The target is the DNA polymerase beta domain protein region from Desulfonatronospira.

Target sequence: MKPAPADIADRVEPVLSQHRQVIAAYLFGSAASGRLRPGSDIDIAVLLDERAGKFDRKEELERLHPPLCRALRHDVHLVFLNQASCLLLGQVIDKGVLLYVSDQEQLSLFRMRSLTLYTEFAPYMRMFRESMKKKVSKA

Starting minibinder: LDYLRRHADRIRNPEDGRAFLREAERYYPRKVRSAPSSEAEAYYEEFRRVVAPVFAWMYEGIDLEEAIRLA

Here is the predicted structure of the unmutated complex.
Amino acid sequence: MKPAPADIADRVEPVLSQHRQVIAAYLFGSAASGRLRPGSDIDIAVLLDERAGKFDRKEELERLHPPLCRALRHDVHLVFLNQASCLLLGQVIDKGVLLYVSDQEQLSLFRMRSLTLYTEFAPYMRMFRESMKKKVSKA
Amino acid sequence: LDYLRRHADRIRNPEDGRAFLREAERYYPRKVRSAPSSEAEAYYEEFRRVVAPVFAWMYEGIDLEEAIRLA
């Protein structure tokens, strides 16, 4: 059974809300586009709060990965946005589905920082060009 | 968009554009931090719509007035 993004959001919410450090989570990859293949992992990206200090990646994986797999009854590929490459950030922010947010202020600040601090001009400019093409073609 | 409209007449060359972007990068995070959390996503969306036309003008040669109109 391949769950829809809304079903995934409902299943992960009880897990993620128990972890105070989790600011937000996104579904990305094939599950986000509705094209999850049998045997493929569900791709989930999590943004952790680092204001109170750095987190231990292995420790947070151990806390989050098993309960997420149990909640979804599916293998999960879990990554952290705090340490994501520019390519991954573009994939998640541009094409992902927001599953959970506990702190909208921190999420919005992170998204602004991602737009301005990374060499992501090409993906951002492509999104803008596509938006402008759509408006022009409809006119 | 009000923010961009107020500054649009001063953006005549790429150096003005970069200065405007630096101002926006200071302005919008400050607004988010000082506003109720329910308004944070709206400020992000405004930031994106302000920044995108200037990038399009500077790096893709799209007329600034046209880019603002389409934003």

Every structure and binding outcome here comes from computation rather than experiment.

The first step is E60D, and its predicted effect on binding is essentially nil. In a binder loop, E60 lies against target M125 and R129 and forms a salt bridge with the latter. The shorter aspartate keeps only the bridge, suggesting that the packing matters little. The starting design remains the running best.

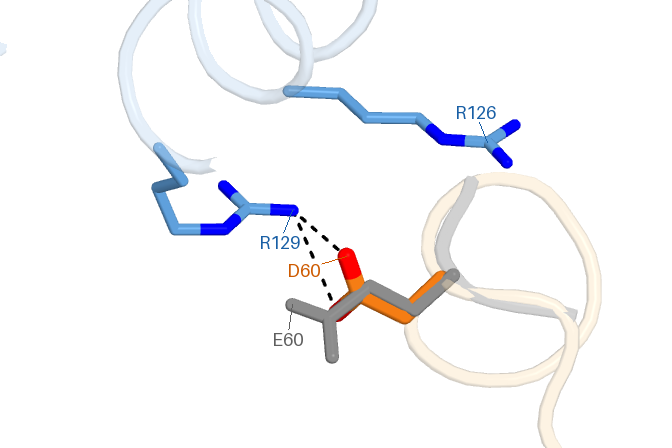
E60D near target R126 and R129, with the old side chain gray, the new one orange and target residues blue. Dashes in these pictures mark polar contacts in a single prediction; the discussion ignores those that don't recur across predictions.

With Y43E+E60K, the binder is predicted to bind far less readily. Binder Y43, in helix 3, only grazes target M112, while lysine at 60 would bring a positive charge toward target R129. Repulsion is plausible, but the variant has no reliable bound model and neither change is isolated.

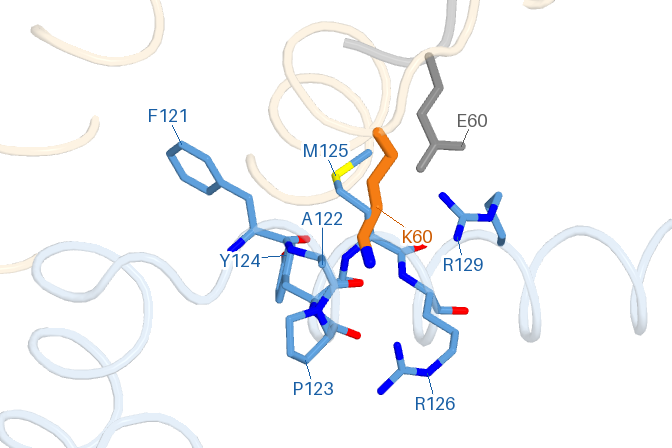
E60K overlaid on the earlier pose, near target M125, R126 and R129.

The modelled complex with Y28F+V32A+A56P holds far less tightly than the running best. Binder Y28 and V32, in helix 2, both meet target M112, and V32 also reaches E105 and L109. Alanine would shrink this nonpolar surface, and proline could distort helix 3, although no dependable structure confirms either effect.

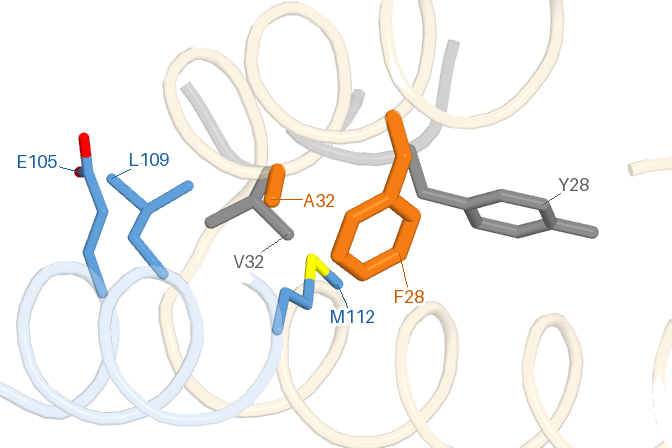
V32A and Y28F overlaid on the earlier pose, near target E105, L109 and M112.

Against the target, E25Q+W57F is predicted to perform far better, and it becomes the running best. Binder residue 25 rests on target T116 before and after, and neither aromatic residue at 57 makes a steady contact. The changes remove a charge and trim a ring, but the contacts do not explain the gain.

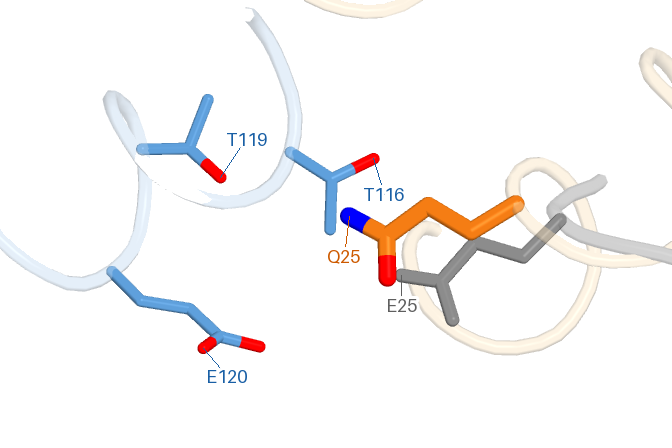
E25Q beside target T116, T119 and E120.

What Q25Y+E41R+E45R does to predicted binding is reduce it sharply. Binder E41 hydrogen-bonds to target Q104 and pairs with R111, which binder E45 also brushes. Two arginines could repel R111, and tyrosine might crowd target T116. The variant cannot be placed with confidence, so both ideas remain inferences.

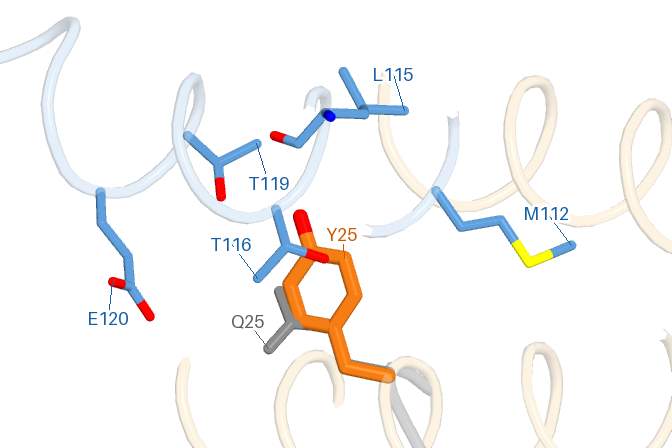
Q25Y overlaid on the earlier pose, near target M112, T116 and T119.

Carrying Q25E+V32A, the binder is expected to bind much less readily. A charge returns beside target T116, and the valine that meets target L109 and M112 loses its branches. Either could be costly, and no trustworthy pose separates them.

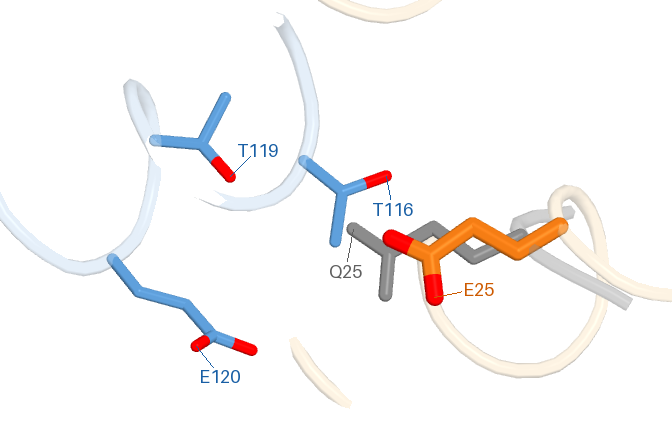
Q25E overlaid on the earlier pose, near target T116, T119 and E120.

The Y43V complex is computed to hold about as tightly as the running best, and the change is not kept. Valine, like tyrosine, only skims target M112, so the ring appears dispensable. Binder E41 also loses its hydrogen bond to target Q104 and its salt bridge to R111, with no evident net cost.

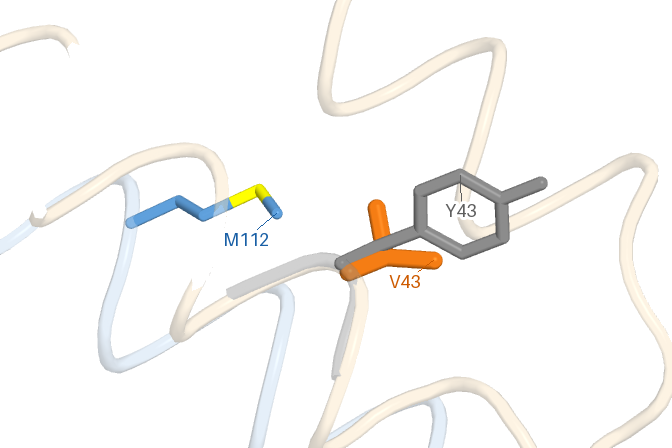
Y43V beside target M112.

The E41Q+V51L+E60W form performs far worse than the running best in prediction. Glutamine cannot form the salt bridge to target R111, leucine adds bulk where binder V51 meets target L115, and tryptophan replaces a loop residue that now scarcely reaches target R126. Without a credible bound model, the cause is unresolved.

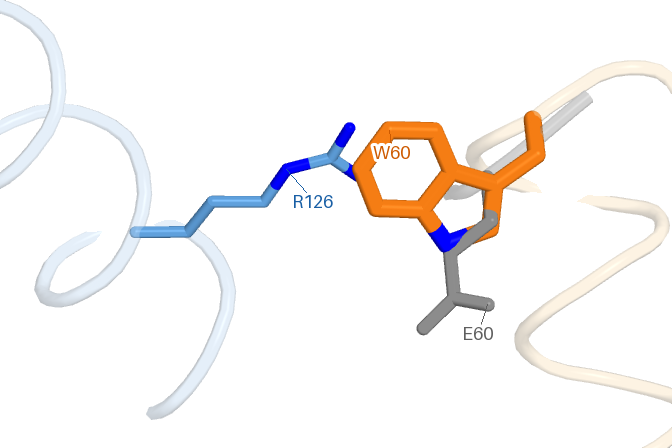
E60W overlaid on the earlier pose, near target R126.

P29H+R48K does essentially nothing to predicted binding, and the running best stands. Binder residue 29 shifts from target M112 to L109, while lysine at 48 retains the contact with target L115. Elsewhere in helix 2, R18 and R22 engage target E120 and L21 meets target T119, but the binder's A40 backbone loses its hydrogen bond to target S108. Gains and losses may cancel.

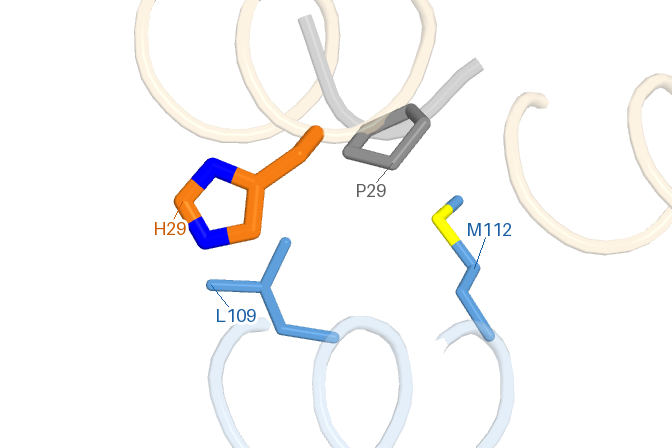
P29H beside target L109 and M112.

With Q25R+A40N, the binder is predicted to bind far less readily. Binder A40 sits against target Q104, close enough for its backbone to bond to S108, and asparagine may not fit there. Arginine also adds length and charge beside target T116. No reliable placement is available to apportion the loss.

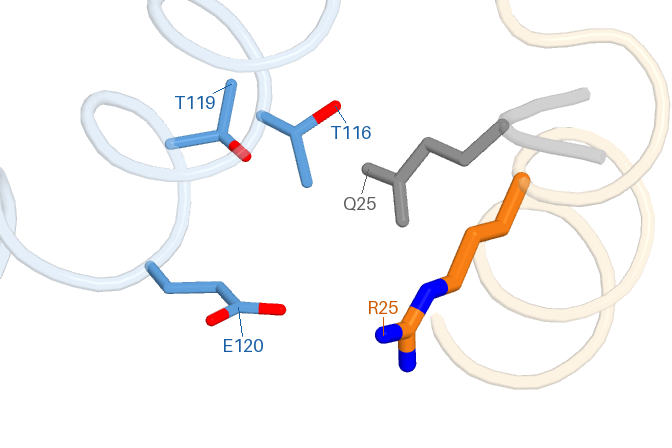
Q25R overlaid on the earlier pose, near target T116, T119 and E120.

The Q25R+V32A complex is modelled as much weaker than the running best. Arginine keeps the contact with target T116 and adds a hydrogen bond to T119. Alanine, however, hardly reaches target L109 and M112; binder R33 leaves L109, and A40 parts from target Q104 and S108. This end of the interface seems to loosen. Every variant containing V32A fares badly, which implicates that change without isolating it.

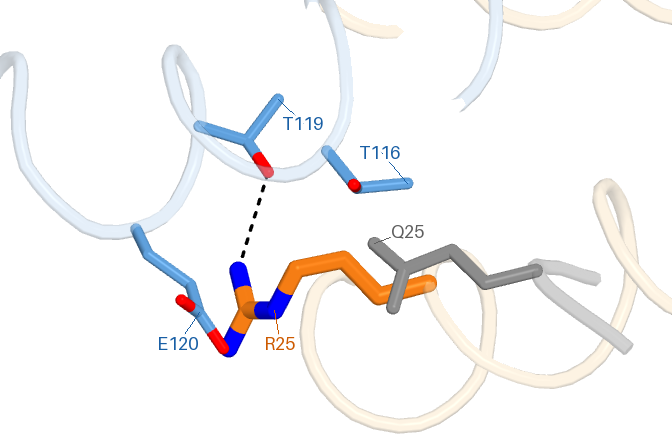
Q25R beside target T116, T119 and E120.

Against the target, Y44H is expected to perform far worse than the running best. Binder Y44, in helix 3, lies against target R111 and M112, and here a single change accounts for the loss. The smaller, more polar histidine probably covers those long side chains poorly, though its pose is uncertain.

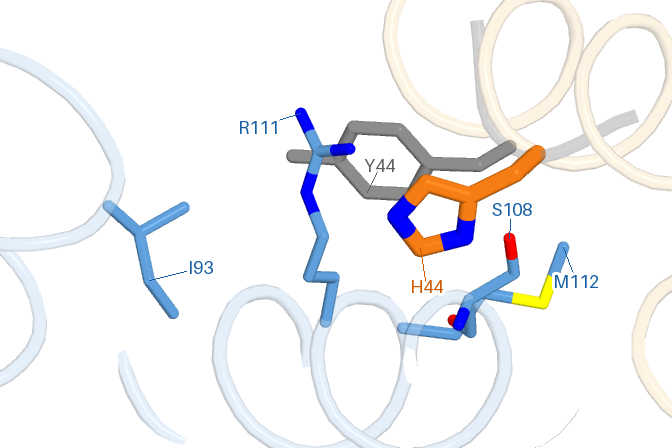
Y44H overlaid on the earlier pose, near target S108, R111 and M112.

The predicted effect of Y43F+Y44L is a steep drop in binding, and no dependable complex emerges. Since binder position 43 tolerates valine, suspicion falls on 44. Leucine is hydrophobic but lacks the broad, flat face and the hydroxyl that tyrosine brings to target R111 and M112.

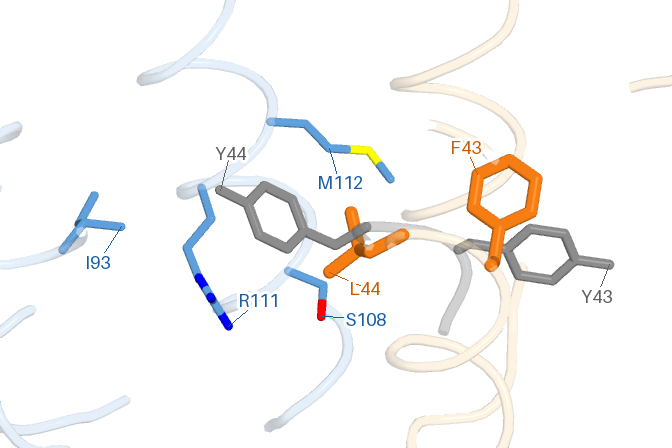
Y44L and Y43F overlaid on the earlier pose, near target R111 and M112.

With P29T, the binder is predicted to bind more readily, and this becomes the running best. Threonine meets target L109, whereas proline meets M112. Binder R18 and L21 gain contacts with target E120 and T119 respectively, and R22 forms a salt bridge to E120. The same contacts appear with P29H+R48K, but here the A40 backbone bond survives. Removing proline may let helix 2 settle along the target.

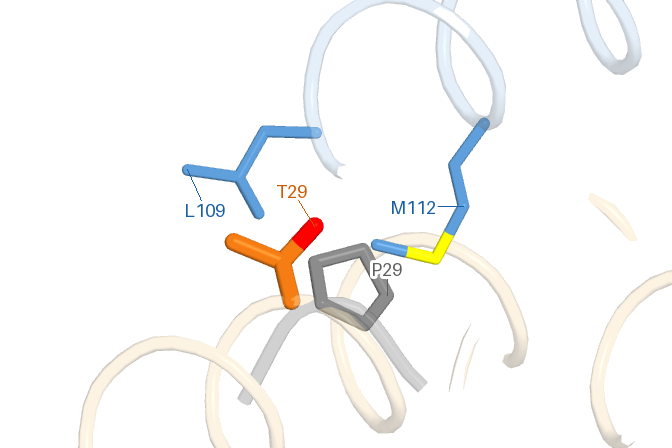
P29T beside target L109 and M112.

The T29L+R33K+R48H complex is computed to hold far less tightly than the running best. Locally, little seems amiss: binder L29 touches target L109 and M112, K33 retains L109, and H48 reaches target M132 as well as L115. Yet binder R18 loses target E120 and Q25 loses M112, so local packing may come at the expense of the seating of helix 2.

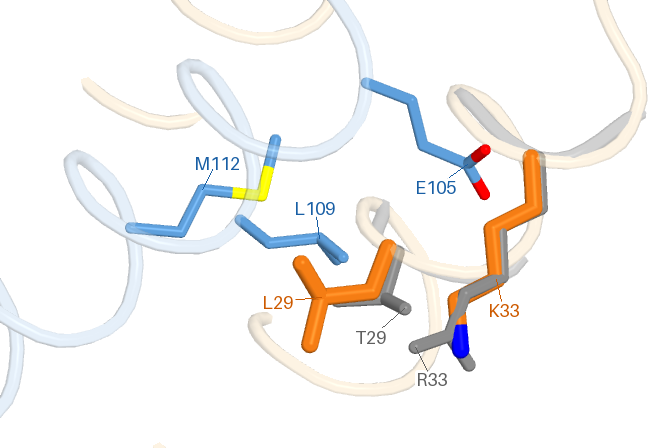
T29L and R33K near target E105, L109 and M112, with the old binder overlaid on the new pose.

The T29Q+Y43T+I62F form is predicted to outperform the running best, and all three changes are kept. Glutamine lies against target L109 and M112 and hydrogen-bonds to the L109 backbone. Binder T43 only brushes M112, and F62, in a loop, has no steady contact. Binder Q25 gains a hydrogen bond to target T116, while E41 trades its polar bonds for packing against target Q104. Q29 is a plausible source of the gain, but it is not tested alone.

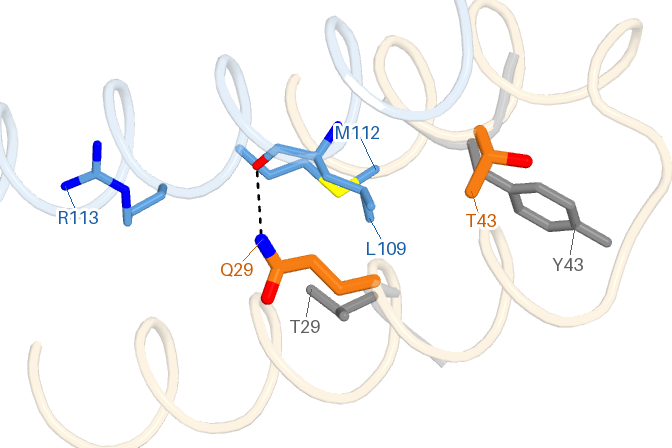
T29Q and Y43T near target L109, M112 and R113.

This design is the best overall. It carries E25Q+P29Q+Y43T+W57F+I62F, has a confidently modelled interface, and is predicted to bind far better than the start.

Final sequence: LDYLRRHADRIRNPEDGRAFLREAQRYYQRKVRSAPSSEAEATYEEFRRVVAPVFAFMYEGFDLEEAIRLA

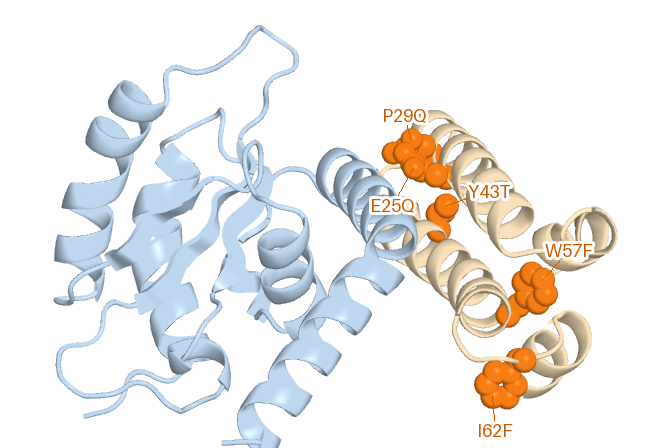
The final complex, with the target pale blue, the binder pale orange and side chains that differ from the start as orange spheres.

The predictions favor a binder that covers the target's helical, nonpolar patch of L109, M112 and L115. Binder Y28, V32, Y44 and F47 surround M112, R33 lies on L109, and R48 and V51 cover L115. The evidence is clearest for tyrosine at 44 and suggestive for branched valine at 32. Along helix 2, neutral polar side chains are favored at 25 and 29, where glutamines both pack and hydrogen-bond, while R18, L21 and R22 extend the interface to target T119 and E120. In helix 3, small A40 bonds through its backbone to target S108, and aromatic F55 and Y59 cover the region around target A122.

The predictions discourage smaller residues at binder positions 32 and 44 and proline at 29. Less certainly, since the evidence comes from combined changes, they disfavor bulk at 25 or 40 and positive charge facing target R111 or R129. Binder position 43 is comparatively permissive, and an added contact does not appear to help when others along the helices are lost.